Scientist: The target is YhcF, a GntR-family DNA-binding transcriptional regulator from Actinomycetes, with the sequence MITVHPNSGIPPYEQIRRQLQELIHTGQLLHGTRLPTVRRLAADLGLASNTVARAYRELESDGIVETRGRAGTIVAFSNDQARSDVEMAAADFAALTRRLGVQPTHAIQMVEIALREATA

The starting nanobody, numbered sequentially along its chain, is QVQLVESGGGLVQPGGSLRLSCAASGFTFGDYALAWFRQAPGKEREGVSWLLELLGLTTYVDSVKDRFTISRHNANNTVYLQMNMLKPEDTAIYYCAAENIYNDDSPDDEFEYWGQGTQVTVSS

Backbone model:
Amino acid sequence: MITVHPNSGIPPYEQIRRQLQELIHTGQLLHGTRLPTVRRLAADLGLASNTVARAYRELESDGIVETRGRAGTIVAFSNDQARSDVEMAAADFAALTRRLGVQPTHAIQMVEIALREATA
Amino acid sequence: QVQLVESGGGLVQPGGSLRLSCAASGFTFGDYALAWFRQAPGKEREGVSWLLELLGLTTYVDSVKDRFTISRHNANNTVYLQMNMLKPEDTAIYYCAAENIYNDDSPDDEFEYWGQGTQVTVSS
Repeated sequence: MITVHPNSGIPPYEQIRRQLQELIHTGQLLHGTRLPTVRRLAADLGLASNTVARAYRELESDGIVETRGRAGTIVAFSNDQARSDVEMAAADFAALTRRLGVQPTHAIQMVEIALREATA
Repeated sequence: QVQLVESGGGLVQPGGSLRLSCAASGFTFGDYALAWFRQAPGKEREGVSWLLELLGLTTYVDSVKDRFTISRHNANNTVYLQMNMLKPEDTAIYYCAAENIYNDDSPDDEFEYWGQGTQVTVSS
């Protein structure tokens, strides 16, 4: 469910971006789903079109959605592919830590710090 | 072709409740945005509540928040507006409206399809 709170301290476009990203990442909006037009969503939220357009552009910049001309904006993210990519990166990281002699517990701490900083 | 028919209006005392129904045909709910509008005598028509099923979005004008609830029922293609704690200022003709969520040709905020309206009167 998408809700925009004008007094939250978070800009409306960022609230929209985060919530759409969450719907997509949790599989509530599947790969290939067409999003509403910017005009329709902005009207329903009581927001300026530029606000919604910015949210869509940022999702596209992150590869979450894709603009396909007359077909509009399409969900491009796939949970299956993203999980495979992350699993491959984790395997590569594990191999690197073994080659460099990094203790597994320290390697885990490095990843935890990185994840916290990415979500701040 | 899209058709919208409202029902459930009437006379009610302040503090009372009514449930409006909008029987919809000719479309798939996931492809359309649904809304309730109202127009009091001598005033401009105003949006009351919006439903965008694809995103699970429900929105309300501030004056009706926590009192009104928009919902739908797939089995009978009906959108409802449950109106609780009614006040005299809620008196208006209530309209159901619909628009395809992919339509980019309409002017700002204008909905493509409208019902004929149902009267709600809140009076002592």

Colleague: Every structure and every effect on binding here comes from computation rather than measurement.

Scientist: The first candidate makes four replacements in the nanobody: Leu34 to Met in CDR1, Thr58 to Lys in CDR2, and Glu99 to Asp and Phe111 to Tyr in CDR3. What do the old residues touch?

Colleague: Glu99 forms salt bridges with the target's helical Arg39 and Arg40, and Phe111 rests against Arg40. Thr58 only grazes the target's Met1, and Leu34 has no consistent partner.

Predicted affinity increases, making this candidate the incumbent. Asp99 keeps both salt bridges and also packs against Arg40, while Tyr111 adds hydrogen bonds to the target's Arg40 and Asp44. Met34 and Lys58 make no lasting contact. The new hydroxyl plausibly suits this charged patch, but no single replacement can take the credit.

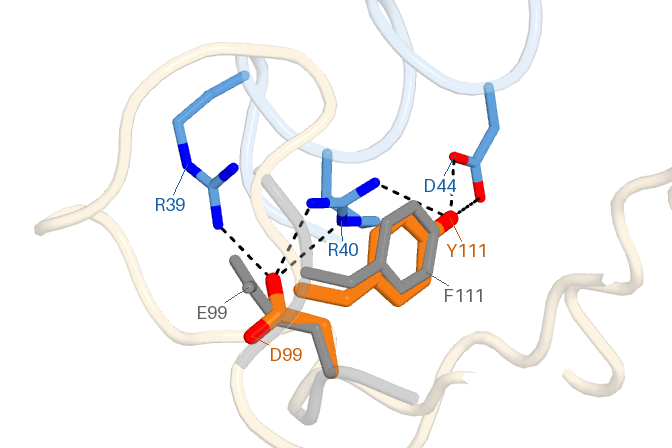
Glu99 to Asp and Phe111 to Tyr beside the target's Arg39, Arg40 and Asp44, with old side chains gray, new ones orange and target residues blue. Each close-up shows one of several predicted models, with close polar atoms joined by dashes; some don't hold up in repeat predictions, and the text doesn't count them.

Scientist: What about Asn100 to Leu, Tyr102 to Phe, Asn103 to Asp and Ser106 to Val, all in CDR3?

Colleague: Tyr102 lies against the target's loop residues Arg34 and Leu35 and hydrogen-bonds to the Arg34 backbone. The backbones of Asn103 and Ser106 hydrogen-bond to Arg39, while Asn100 has no stable contact.

The set is predicted to be severely damaging, and no reliable bound structure emerges. Losing the tyrosine hydroxyl or reshaping CDR3 could be responsible, though the effects cannot be separated.

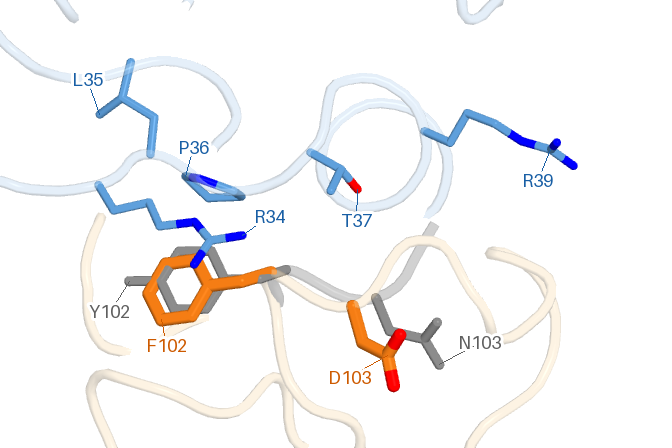
Tyr102 to Phe and Asn103 to Asp near the target's Arg34, Leu35, Pro36, Thr37 and Arg39.

Scientist: And Tyr102 to Asp alone?

Colleague: This replaces the residue that covers the target's Arg34 and Leu35 and bonds to the backbone there. Predicted affinity decreases sharply, with no dependable binding mode. Although aspartate might seem a natural partner for arginine, it probably lacks the reach and broad surface of the ring.

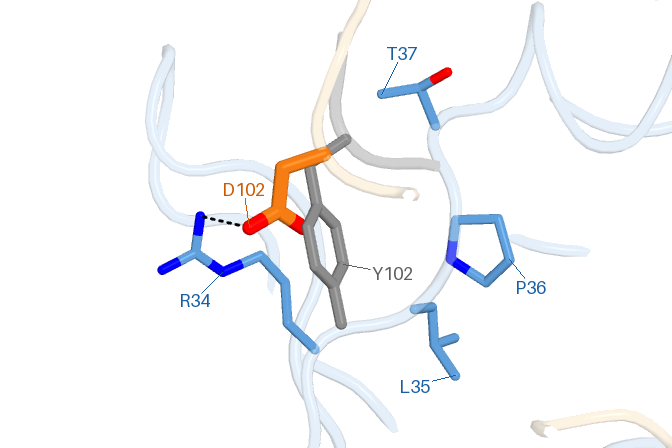
Tyr102 to Asp beside the target's Arg34, Leu35, Pro36 and Thr37.

Scientist: How does Ala33 to Leu fare in CDR1?

Colleague: Ala33 sits against the target's Arg40. Leucine is expected to reduce affinity greatly, and the complex cannot be modelled with confidence. A bulky nonpolar side chain likely crowds this charged spot.

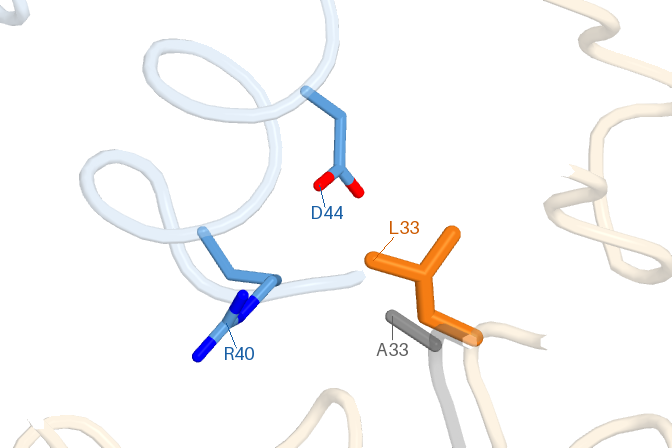
Ala33 to Leu near the target's Arg40 and Asp44.

Scientist: What about Ala33 to Ser, at that same contact with Arg40?

Colleague: Serine is predicted to be advantageous, and the incumbent now carries it. It keeps the Arg40 packing and adds a hydrogen bond to the target's Asp44, which the nanobody's Leu52 now touches too. Serine seems small enough to fit where leucine does not, while offering the carboxylate a hydrogen-bond donor.

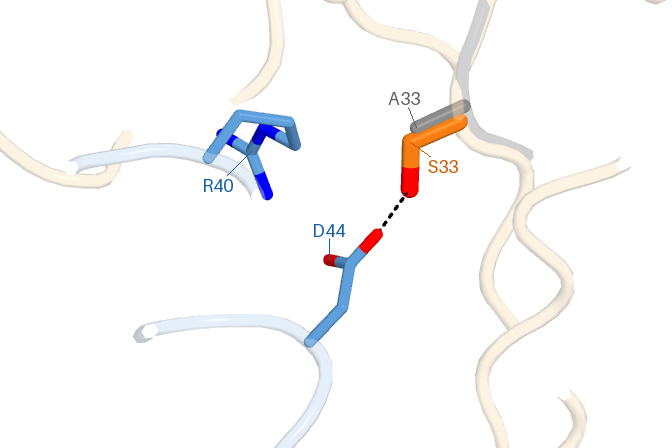
Ala33 to Ser near the target's Arg40 and Asp44.

Scientist: Asp104 in CDR3 packs against the target's loop residue Thr37. What happens with Asp104 to Ala?

Colleague: Predicted affinity decreases, so Asp104 stays. Alanine only brushes the target's Thr37 and Arg39. The lost packing may explain it, perhaps along with the removal of negative charge near an arginine.

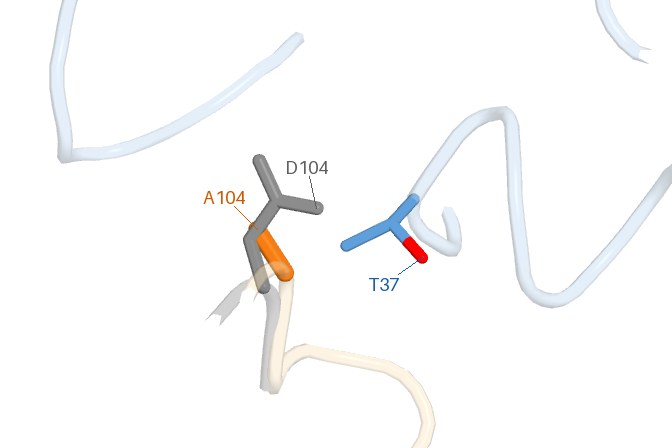
Asp104 to Ala beside the target's Thr37.

Scientist: Suppose Leu57 to Met and Thr59 to Tyr in CDR2 come with Ile101 to Ser and Asn103 to Glu in CDR3?

Colleague: Leu57 contacts the target's strand residue Ile2 and helical Asp44 and Leu45. Thr59 touches Leu45 and hydrogen-bonds to the Asp44 backbone. Ile101 packs against Pro36 and Arg40 and shares a backbone-to-backbone hydrogen bond with Thr37, while Asn103's backbone bonds to Arg39.

Together they are expected to reduce affinity drastically, leaving no trustworthy pose. Serine would offer less packing surface and tyrosine might crowd the helix, but the cause remains unresolved.

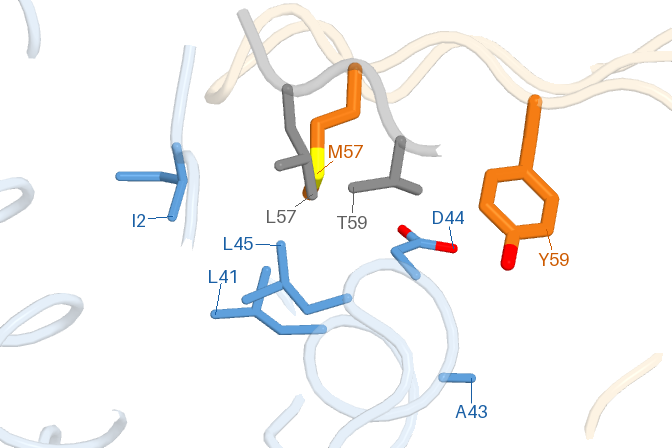
Leu57 to Met and Thr59 to Tyr near the target's Ile2, Leu41, Ala43, Asp44 and Leu45.

Scientist: Leu52 in CDR2 touches the target's Pro36 and Asp44. Does Leu52 to Ile matter?

Colleague: It is predicted to be tolerated, with essentially no change, and the incumbent keeps leucine. Ile52 retains Asp44 but loses Pro36. The nanobody's Leu54, Leu55 and Leu57 also lose touch with the target's Pro36, Leu20 and Asp44, respectively. The contacts don't explain why this costs so little.

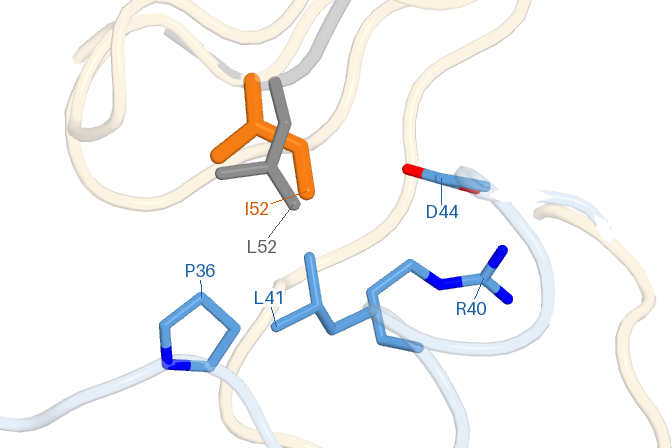
Leu52 to Ile among the target's Pro36, Arg40, Leu41 and Asp44.

Scientist: Consider Trp50 to Leu, Leu55 to Ala and Thr59 to Leu in CDR2, plus Ile101 to Leu in CDR3.

Colleague: Trp50 leans on the target's Asp44, and Leu55 nestles among Ile2, Leu20, Leu29, Pro36 and Leu41. Thr59 bonds to the Asp44 backbone and touches Leu45, while Ile101 meets Pro36, Arg40 and the Thr37 backbone.

Predicted affinity decreases steeply, and the nanobody has no convincing placement. Alanine would leave the hydrophobic pocket underfilled, and Leu59 has no hydroxyl to donate, but any of the four could contribute.

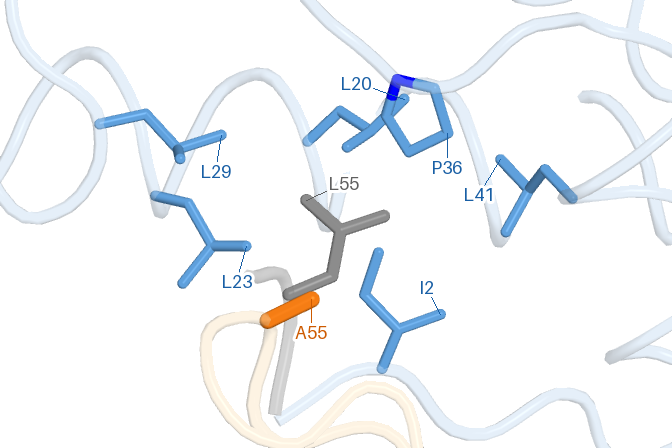
Leu55 to Ala, overlaid on the earlier design's pose, among the target's Ile2, Leu20, Leu23, Leu29, Pro36 and Leu41.

Scientist: What does Tyr102 to Glu do, given tyrosine's packing against the target's Arg34 and Leu35 and its bond to the backbone?

Colleague: Glutamate is predicted to be highly damaging, and the binding mode becomes uncertain. A longer acid does not rescue what aspartate loses, which suggests the site needs the ring, its hydroxyl or both.

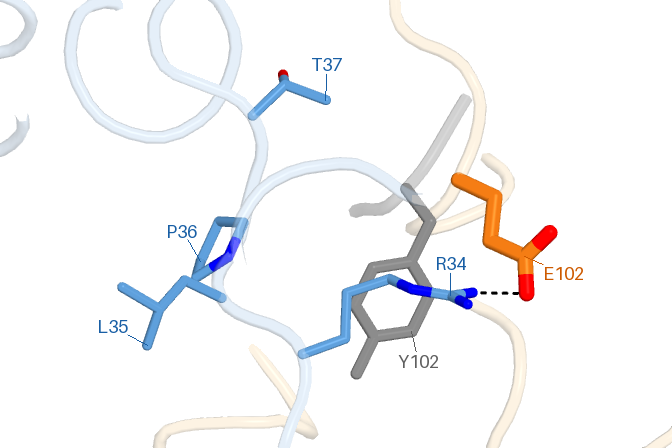
Tyr102 to Glu beside the target's Arg34, Leu35, Pro36 and Thr37.

Scientist: And Asp99 to Tyr in CDR3?

Colleague: Asp99 pairs with the target's Arg39 and Arg40 and packs against the latter. Tyrosine is expected to reduce affinity substantially. It still touches Arg40 and gains a hydrogen bond to Asp44, but both salt bridges disappear. Although the nanobody's Tyr102 gains Pro36, its Ser33, Trp50 and Leu52 lose packing against Arg40, Asp44 and Pro36, respectively. Lost charge pairing and added bulk probably outweigh the gains.

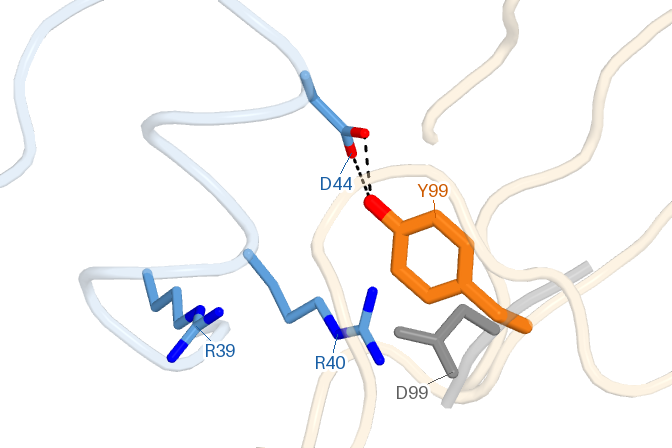
Asp99 to Tyr near the target's Arg39, Arg40 and Asp44.

Scientist: How about Leu55 to Lys in CDR2?

Colleague: Leu55 is surrounded by the target's Ile2, Leu20, Leu29, Pro36 and Leu41. Predicted affinity decreases dramatically, with no credible complex. Burying a charge among those nonpolar side chains would likely mean stripping away its water without supplying a partner.

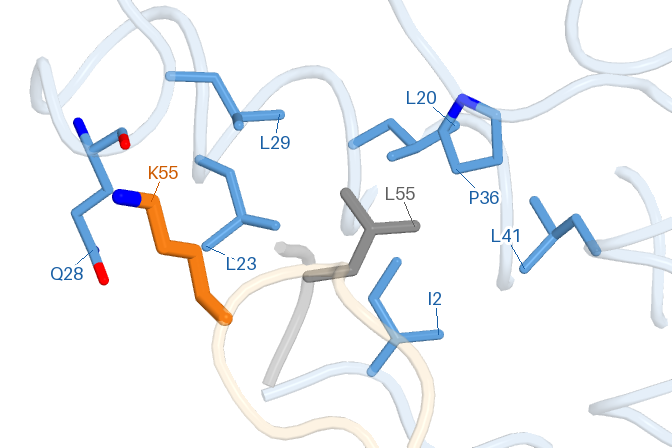
Leu55 to Lys, overlaid on the earlier design's pose, among the target's Ile2, Leu20, Leu23, Gln28, Leu29, Pro36 and Leu41.

Scientist: Nearby, Leu57 contacts the target's Ile2, Asp44 and Leu45. What follows from Leu57 to Ser?

Colleague: This replacement is predicted to be damaging. Serine still touches Ile2 and hydrogen-bonds to its backbone, but no longer reaches Asp44 or Leu45. The nanobody's Leu52 also loses Asp44, and Tyr111 stops packing against Arg40. The new bond apparently cannot repay the lost packing.

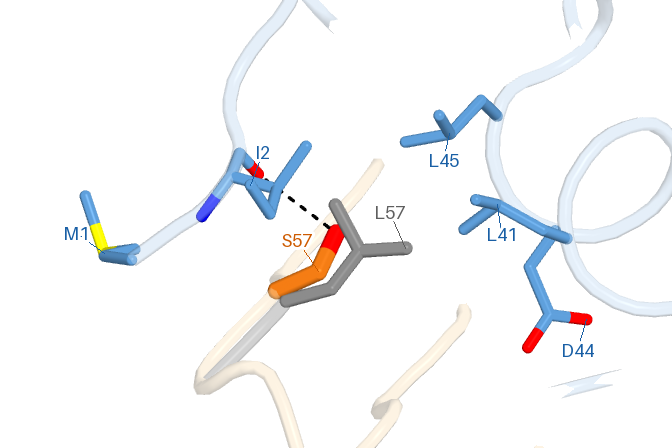
Leu57 to Ser near the target's Met1, Ile2, Leu41, Asp44 and Leu45.

Scientist: What about Gly56 to Asn, also in CDR2?

Colleague: Gly56 just skims the target's Met1 and Ile2. Predicted affinity is about unchanged, so the incumbent keeps glycine. Asn56 packs against Met1, while the nanobody's Leu57 loses Asp44. This position probably lies at the rim, with room for a side chain but little to gain from this one.

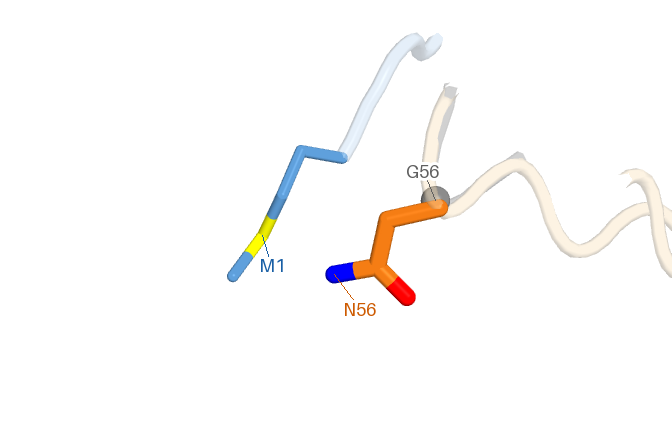
Gly56 to Asn beside the target's Met1.

Scientist: Leu54 in CDR2 lies against the target's loop residues Leu29, Thr33 and Pro36. How does Leu54 to Val compare?

Colleague: Valine is expected to reduce affinity by a large margin. It keeps only Pro36, and the nanobody's Leu52 loses Asp44. Though still hydrophobic, valine seems too short to reach Leu29 and Thr33.

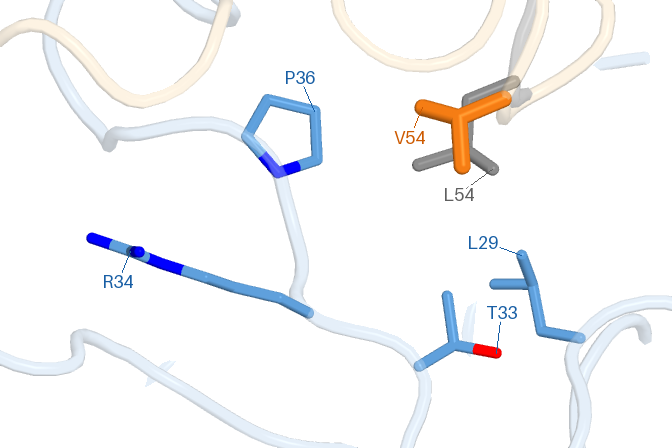
Leu54 to Val near the target's Leu29, Thr33, Arg34 and Pro36.

Scientist: And Leu52 to Met, where leucine touches the target's Pro36 and Asp44?

Colleague: Methionine is expected to enhance affinity, and this candidate becomes the incumbent. Met52 keeps Pro36 and trades Asp44 for the hydrophobic Leu41. The nanobody's Tyr102 gains Pro36, while Leu54 loses it and Leu57 loses Asp44. A flexible, unbranched side chain may reach nonpolar surface that leucine and isoleucine miss.

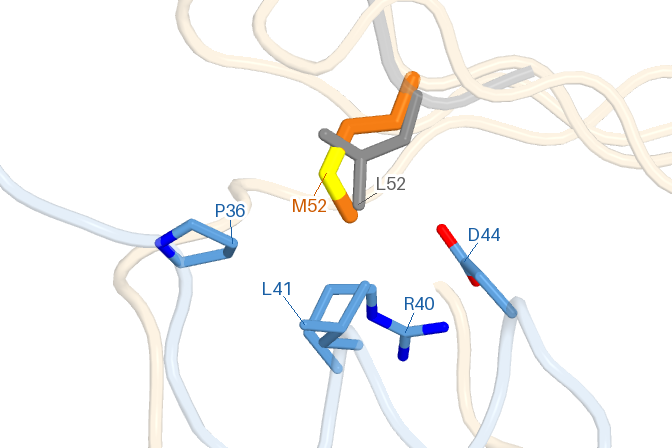
Leu52 to Met among the target's Pro36, Arg40, Leu41 and Asp44.

Scientist: Which design comes out best overall?

Colleague: That one, which carries Ala33 to Ser, Leu34 to Met, Leu52 to Met, Thr58 to Lys, Glu99 to Asp and Phe111 to Tyr. Its predicted affinity increases greatly over the start, and its interface is modelled with confidence. Its sequence is QVQLVESGGGLVQPGGSLRLSCAASGFTFGDYSMAWFRQAPGKEREGVSWLMELLGLKTYVDSVKDRFTISRHNANNTVYLQMNMLKPEDTAIYYCAADNIYNDDSPDDEYEYWGQGTQVTVSS

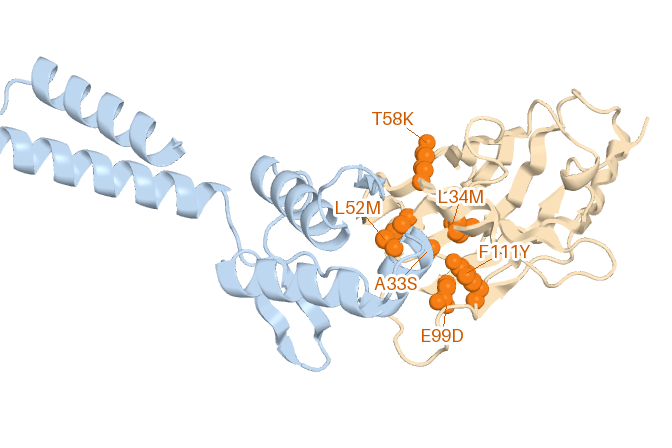
The whole final complex, with the target pale blue, the nanobody pale orange and side chains that differ from the start as orange spheres.

Scientist: So what does this target want from a binder?

Colleague: The predictions favor nonpolar CDR2 side chains with enough reach to fill its hydrophobic patch: Leu55 in the pocket, Leu54 against Leu29, Leu57 against Ile2 and Leu45, and Met52 against Pro36 and Leu41.

Around the target's Arg40 and Asp44, they favor an acid at nanobody position 99, a small hydrogen-bond donor at 33 and tyrosine at 111, though that tyrosine's benefit is never isolated. Along the target's loop from Arg34 to Thr37, they favor keeping Tyr102 and Asp104. The nanobody's Trp50, Thr59 and Ile101 also carry contacts, but change only in groups, so their individual needs are less certain.

They argue against bulk at nanobody position 33, tyrosine at 99, charge at 55, acids at 102 and shorter side chains at 54, 57 or 104. A new hydrogen bond looks worthwhile here when it preserves the packing and charge pairing already in place.